Researcher: The target is the transcriptional regulator TrmB from Burkholderiaceae, possibly just one domain of it, and the design is a 65-residue minibinder.

Target sequence: MSIEESKEVSAIMSNSELFRTPGFDFINDLIARRAKAGINMRVIRTGPGDSRDLWRSSKKDRRELRCAPEDFEMGVTTYLFDDKVSIISSRAEHYALSIQSPEFFAFQMSLFEILWSVSAPVSAS

Starting binder: MIEKEDGLVIELDPIASDEEFEEVLEAVKEASKKYPILLIRQKTDPEYFAKLALEVIEFMFEEKR

Co-folded model of the target and the binder:
Amino acid sequence: MSIEESKEVSAIMSNSELFRTPGFDFINDLIARRAKAGINMRVIRTGPGDSRDLWRSSKKDRRELRCAPEDFEMGVTTYLFDDKVSIISSRAEHYALSIQSPEFFAFQMSLFEILWSVSAPVSAS
Amino acid sequence: MIEKEDGLVIELDPIASDEEFEEVLEAVKEASKKYPILLIRQKTDPEYFAKLALEVIEFMFEEKR
Repeated sequence: MSIEESKEVSAIMSNSELFRTPGFDFINDLIARRAKAGINMRVIRTGPGDSRDLWRSSKKDRRELRCAPEDFEMGVTTYLFDDKVSIISSRAEHYALSIQSPEFFAFQMSLFEILWSVSAPVSAS
Repeated sequence: MIEKEDGLVIELDPIASDEEFEEVLEAVKEASKKYPILLIRQKTDPEYFAKLALEVIEFMFEEKR
């Protein structure tokens, strides 16, 4: 029995139009629902236009945030969870792709951990 | 045992209303339970598309709880 264990989501998020278009209230509602469901998230933020004070690391929101190296850019947002790789592209293209594959998930998780290890923590405590 | 899984591609027309958004969202949630490979595309209307994509992924986070 794993009563204390929480589900984990790993994400690489572009600081692009994906989160600005739905707006602050919509994104905060998603964050609150995830946190209430007991789901922890590690987030690597990429790209220009980082919101200095928005959605930083937060114990309340079950989120740990790091910033990718400045010269690293991704045009899509990627979520890794439950043997799934899910991608949202909404800058110039508008698609969402979800692939459930243990091997592809493990590959993408390996890349995530490398990027995480070189990404800068943001002080939020 | 090897299980061959099907994928689904959903091409969306522009979403014109909150009511239509809810109908599309429910349909995509159901597809996400059936298809291990799922692609959703929309040529226009990034506002509803972004909300749709985020809601579907949130649903998938929470599906087992």

What does the site look like?

Modeller: It combines an exposed strand edge with a largely hydrophobic surface of strands and helices. The binder's second strand pairs with the target's backbone from H94 to Q100, while its second helix lies across target residues including F26, L30, Y79, F81 and I88. All structures and binding effects here are inferred by computation rather than measured.

Researcher: Can you tell me whether E55F in the binder damages the interface?

Modeller: Yes, predicted binding suffers greatly. E55, in the second helix, lies against the target's F26 and forms a salt bridge with its R33. Phenylalanine keeps the F26 contact but has no charge to pair with arginine, which may explain the loss. The starting sequence remains our working design.

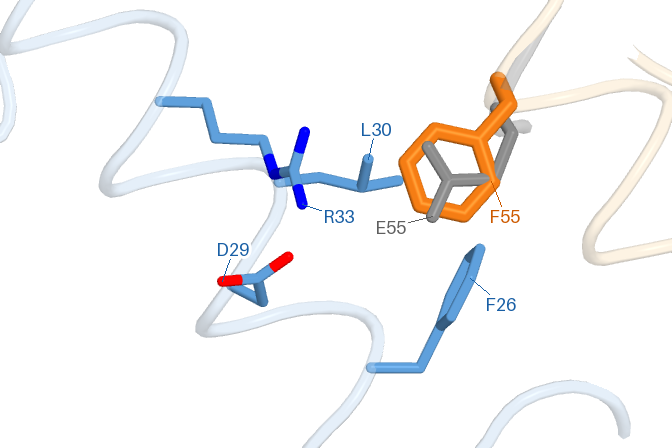
E55F, with the old side chain in gray, the new one in orange, and target residues F26, D29, L30 and R33 in blue. Throughout, dashed lines are the polar contacts of just the one model drawn; the discussion ignores those that don't recur across predictions.

Researcher: Would R65A disrupt binding?

Modeller: No, modelled binding looks undisturbed. The binder's terminal arginine has no stable partner on the target, and alanine only grazes the target's K7 and A37, so there seems little to lose or gain. The working design keeps R65.

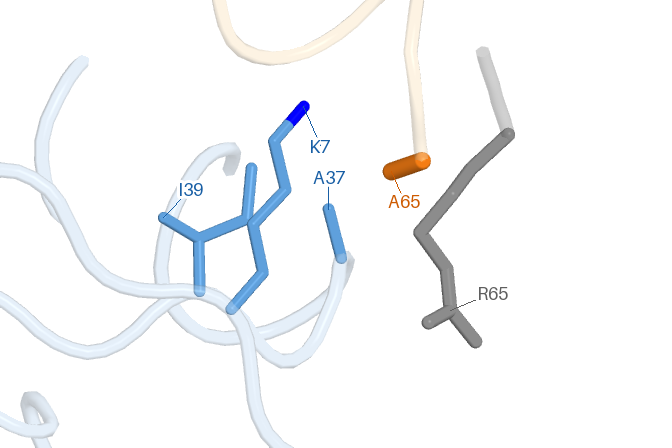
R65A beside target residues K7, A37 and I39.

Researcher: Might the E5Q mutant bind more poorly?

Modeller: No, similar binding is expected. The mutation removes a charge from a binder loop, where neither glutamate nor glutamine engages the target consistently. It is not carried forward.

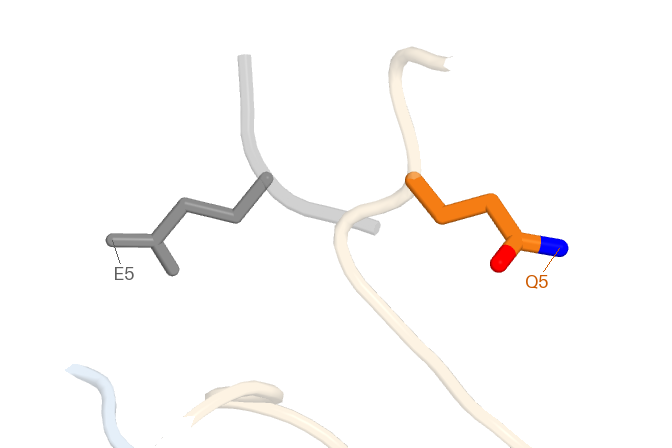
E5Q, with the old binder superimposed on the new pose and no target residue near enough to draw.

Researcher: Does L38R/E62L/E63F damage the interface?

Modeller: Yes, predicted binding suffers badly, and the mutant is dropped. In the working design, L38 pairs with the backbone of target S98, E62 rests against target A37, and E63 has no lasting contact. The mutant cannot be placed reliably on the target, so there are no trustworthy new contacts to show which mutation is responsible.

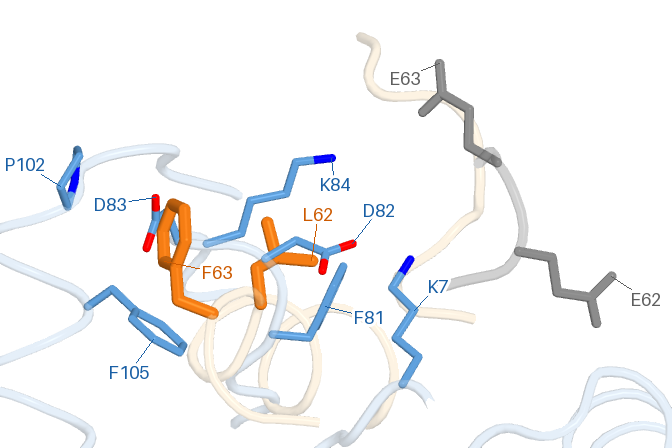
E63F and E62L, superimposed on the earlier design's pose, near target residues K7, F81, D82, K84 and F105.

Researcher: Would I40L disrupt binding to the target?

Modeller: No, it looks undisturbed in the prediction. This strand residue hydrogen-bonds to target A96 through its backbone, which leucine does too while also nestling against that alanine. Binder E58 loses its bond to the backbone of target R34. With no net gain, I40 stays.

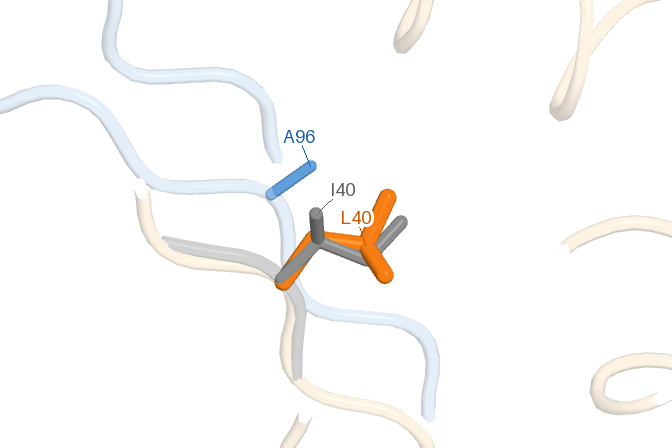
I40L next to target residue A96.

Researcher: Might P36Y/L38Q/F49L be expected to bind more poorly?

Modeller: Yes, much poorer binding is expected. Binder P36 and L38 ordinarily make backbone bonds with the target's Q100 and S98, and binder F49 covers the target's H94, Y95 and A96. All these mutations border the paired strands and may unsettle them, but the mutant's placement is too uncertain to tell. None is kept.

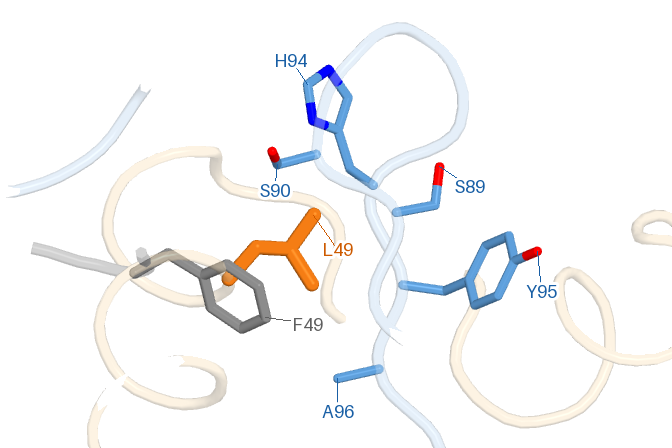
F49L with target residues S89, S90, H94, Y95 and A96.

Researcher: Can you say whether I37P harms the interface?

Modeller: Yes, computed binding falls sharply, so I37 stays. Proline still touches target I99, as isoleucine does, but neighbouring binder P36 loses its backbone bond with target Q100. Proline lacks an amide hydrogen and restricts backbone angles, so it probably distorts this end of the strand.

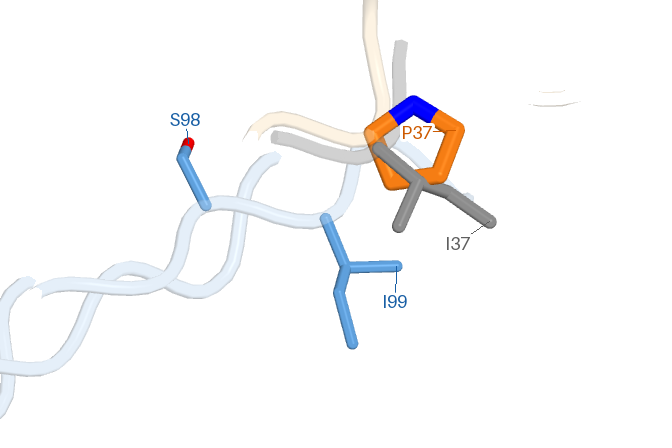
I37P alongside target residues S98 and I99.

Researcher: Would E47A/E58Q/F61D disrupt binding?

Modeller: Yes, predicted binding is weaker, and the mutant is set aside. Along the binder's second helix, A47 now just brushes target T21, and Q58 holds target L30 but loses target R34. Binder F61 sits among the target's V9, R34, M41, Y79 and F81, whereas aspartate only skims its K84. A charge probably suits that greasy pocket poorly, though the mutations are not separated here.

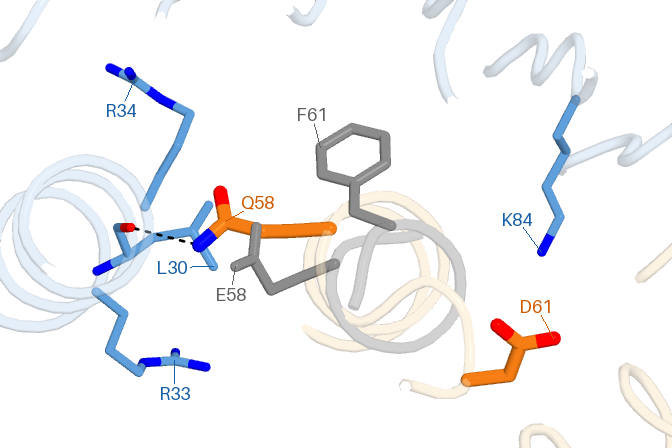
F61D and E58Q, with the old binder superimposed on the new pose, near target residues L30, R33, R34 and K84.

Researcher: Should we expect poorer binding from I57V?

Modeller: No, the prediction is similar. Binder I57 reaches from the helix to the target's Y79, S86 and I88. Valine, one carbon smaller, gives up the serine but keeps the hydrophobic partners, which seems sufficient. The working design retains isoleucine.

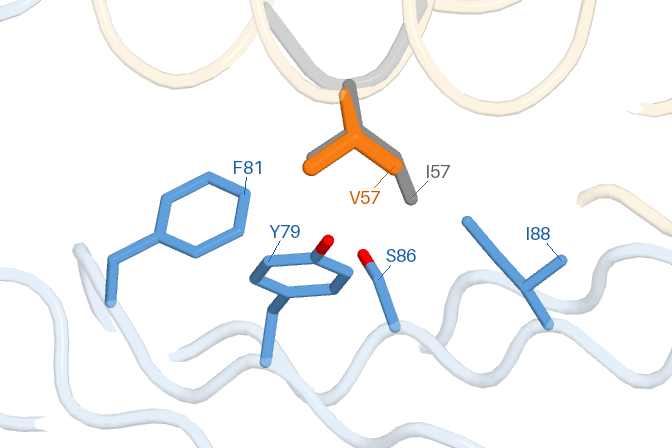
I57V facing target residues Y79, F81, S86 and I88.

Researcher: Would you be able to tell me whether F61I damages the interface?

Modeller: It is predicted to benefit binding, and this mutant becomes the working design. Isoleucine keeps the ring's contacts with target V9 and F81, and trades target R34, M41 and Y79 for I39. The backbones of binder I61 and E63 now hydrogen-bond to target K7, and binder I57 reaches target F81. A smaller hydrophobic side chain may let the end of the helix settle more snugly.

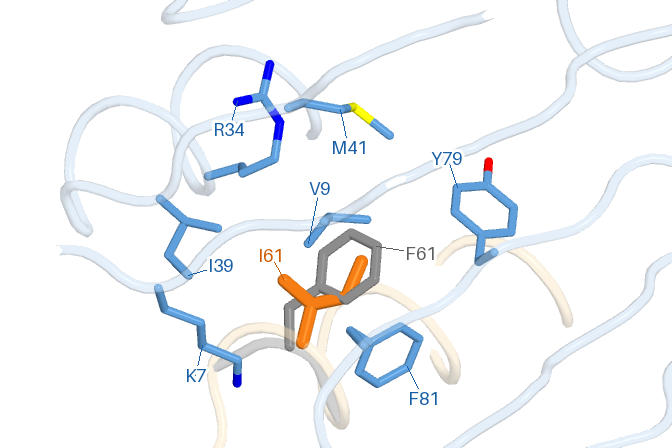
F61I among target residues K7, V9, R34, I39, M41, Y79 and F81.

Researcher: Would Q42N/E47A/F49L disrupt that design's binding?

Modeller: No, modelled binding is about the same. Binder N42 preserves the backbone bond with target H94, while A47 nearly lets go of target T21. Binder L49 keeps the target's H94 and Y95 but loses its S90 and A96. New helix contacts with target Y79 and K84 may compensate. The working design is unchanged.

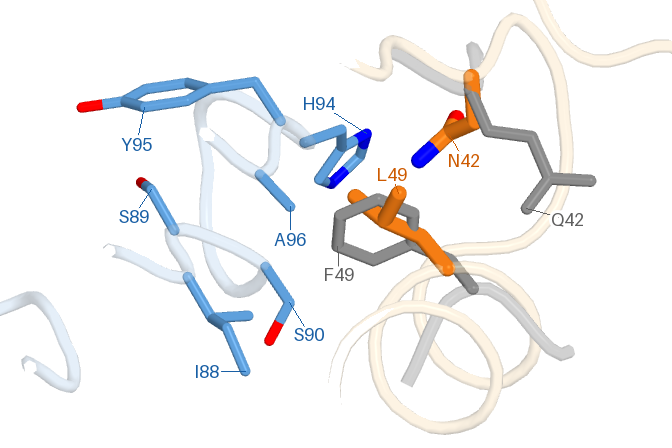
F49L and Q42N near target residues I88, S90, H94, Y95 and A96.

Researcher: Might the P36E/A53G/M60S mutant bind less well?

Modeller: Yes, far poorer binding is expected, and it is discarded. Beforehand, binder P36 bonds to the backbone of target Q100, while A53 and M60 meet the target's I88 and F81 respectively. Glycine tends to destabilize helices and serine removes hydrophobic bulk, but with no dependable model of this complex, those are only possible causes.

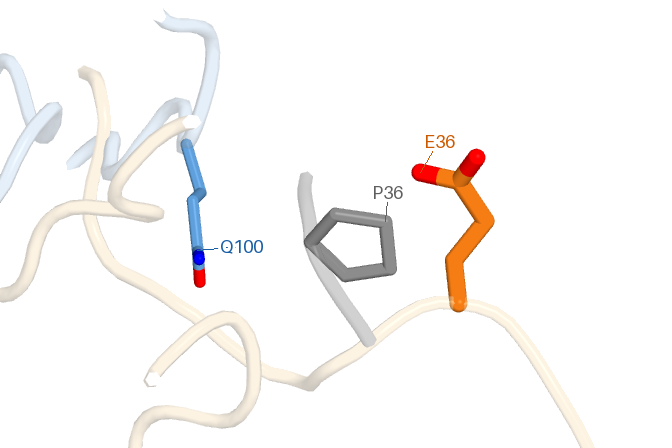
P36E, superimposed on the earlier design's pose, beside target residue Q100.

Researcher: Does Q42S/A50L/R65N damage the interface?

Modeller: No, predicted binding benefits, and all three mutations join F61I in the working design. Binder S42 keeps the backbone bond with target H94. Where A50 meets only target P22, leucine also reaches target T21 and I88, plausibly filling spare room. Binder N65 gains a hydrogen bond to target D82 that arginine lacks. The credit belongs to the combination.

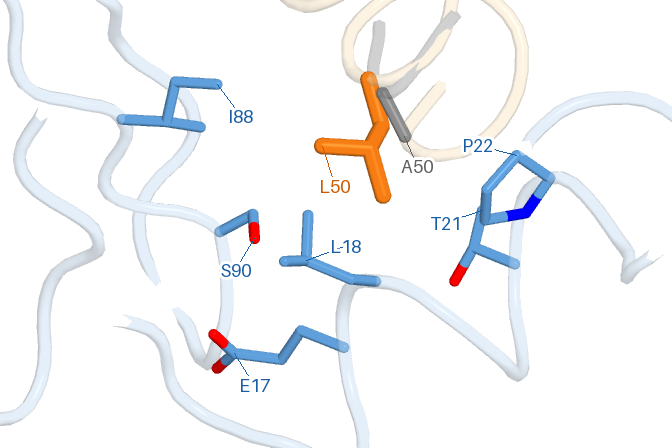
A50L among target residues L18, T21, P22, I88 and S90.

Researcher: Would T44A disturb binding?

Modeller: No, computed binding holds steady. This loop threonine has no persistent target contact, and alanine makes only a glancing one with target H94. The bond between binder N65 and target D82 disappears, suggesting that it is dispensable, although binder L54 also gains target Y79. T44 stays.

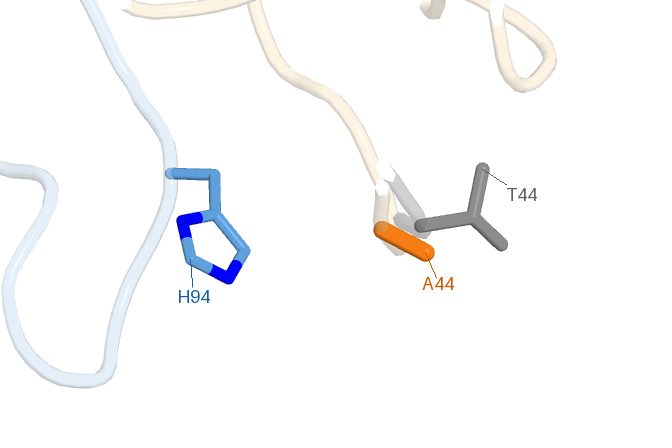
T44A near target residue H94.

Researcher: Might A31K/P36N/E58L bind the target more poorly?

Modeller: No, comparable binding is expected. Binder position 31, in the first helix, stays clear of the target, and N36 makes the same backbone bond with target Q100 as proline. Binder L58 loses glutamate's hydrogen bond to the backbone of target R34, but lies along the target's L30, R33 and R34. The mutations are not adopted.

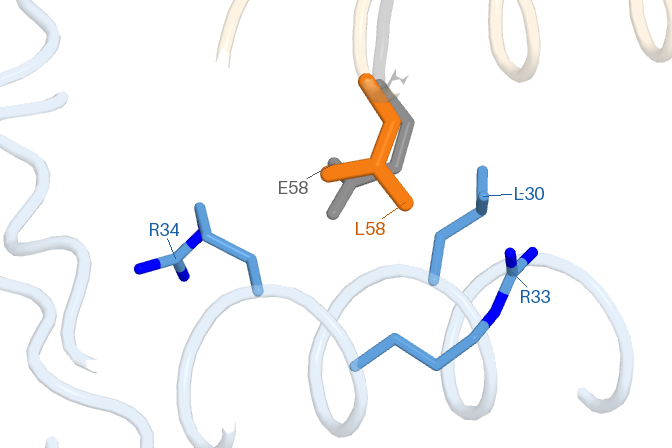
E58L in the combined mutant, with target residues L30, R33 and R34.

Researcher: Can you tell me whether E58L alone damages the interface?

Modeller: Binding is predicted to hold. Leucine again keeps target L30 and R34 and adds target R33. Arginine has a long nonpolar stem, so contact there may offset the missing hydrogen bond. The working design keeps E58.

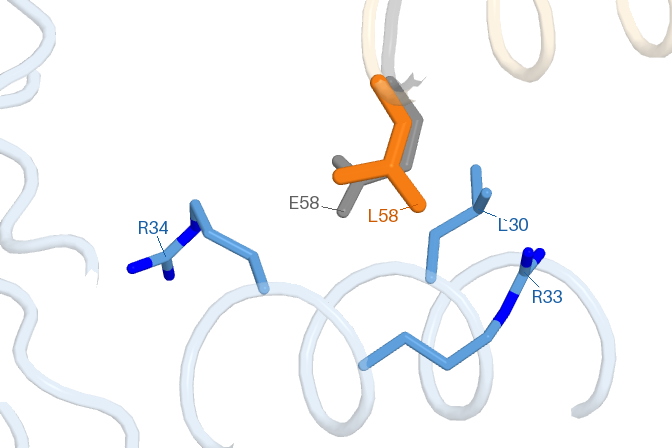
E58L alone, with target residues L30, R33 and R34.

Researcher: Would I40G/L54I/I57S disrupt binding?

Modeller: Yes, modelled binding is severely disrupted, and the mutant is rejected. Binder G40 still pairs with target A96, but positions 54 and 57 both lose target I88. Binder S57 also loses target F81, while keeping target Y79 and hydrogen-bonding to target S86. Thinner hydrophobic cover and a more flexible strand could both contribute.

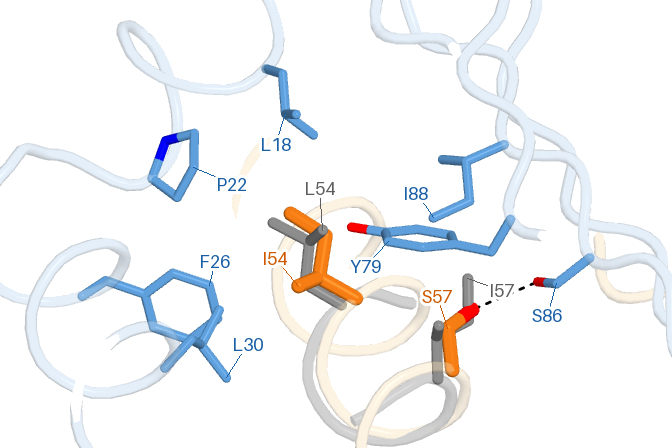
L54I and I57S with target residues L18, F26, L30, Y79, S86 and I88.

Researcher: Is poorer binding expected from E5K/I57V/K64P?

Modeller: No, the prediction is much the same, and the working design stands. Binder loop positions 5 and 64 engage the target neither before nor after. Binder V57 loses the target's F81 and S86 but retains its Y79 and I88. New salt bridges, from binder E58 to target R34 and binder E62 to target R33, may balance the contacts lost along the helix.

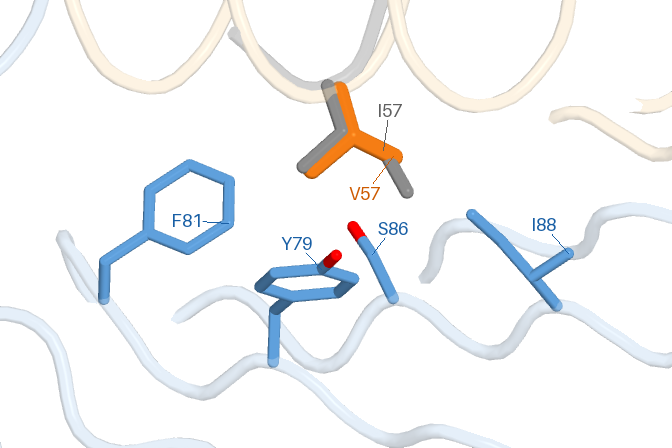
I57V in the combined mutant, with target residues Y79, F81, S86 and I88.

Researcher: Which design comes out best overall?

Modeller: The one carrying Q42S/A50L/F61I/R65N. It is predicted to bind far better than the start, and its interface is modelled with confidence.

Final binder: MIEKEDGLVIELDPIASDEEFEEVLEAVKEASKKYPILLIRSKTDPEYFLKLALEVIEFMIEEKN

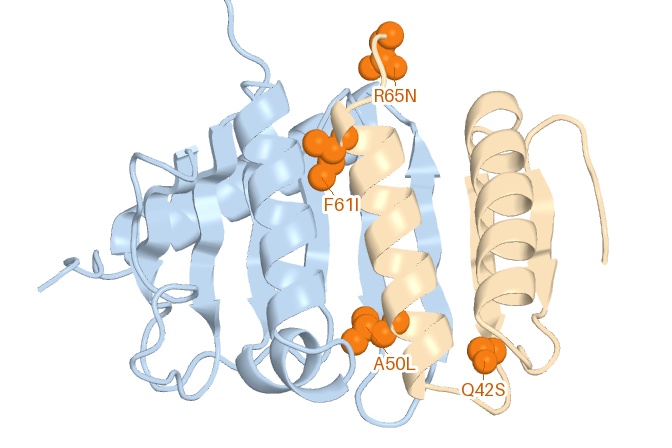
The whole final complex, with the target in pale blue, the binder in pale orange, and the Q42S/A50L/F61I/R65N side chains as orange spheres.

Researcher: So what does this target want from a binder?

Modeller: The predictions favor an intact strand, with binder positions 36, 38, 40 and 42 pairing with the target's Q100, S98, A96 and H94. These are backbone bonds, and some side chains can vary: asparagine is tolerated at 36, leucine at 40, and asparagine or serine at 42.

They also favor a hydrophobic face on the binder's second helix. Leucine at 50, part of a favorable combination, spans the target's T21, P22 and I88. Binder A53 and L54 help cover target I88, and binder M60 covers target F81. Isoleucine or valine serves at 57, and isoleucine is preferred to phenylalanine at 61, against the target's V9, I39 and F81. At the rim, glutamate at binder position 55 suits target R33, while 58 accepts glutamate or leucine.

The clearest things to avoid in the binder are proline at 37 and phenylalanine at 55. The predictions also caution against glycine at 40 or 53, arginine or glutamine at 38, and small polar or charged residues at 57, 60 and 61, though that evidence comes only from combined mutations.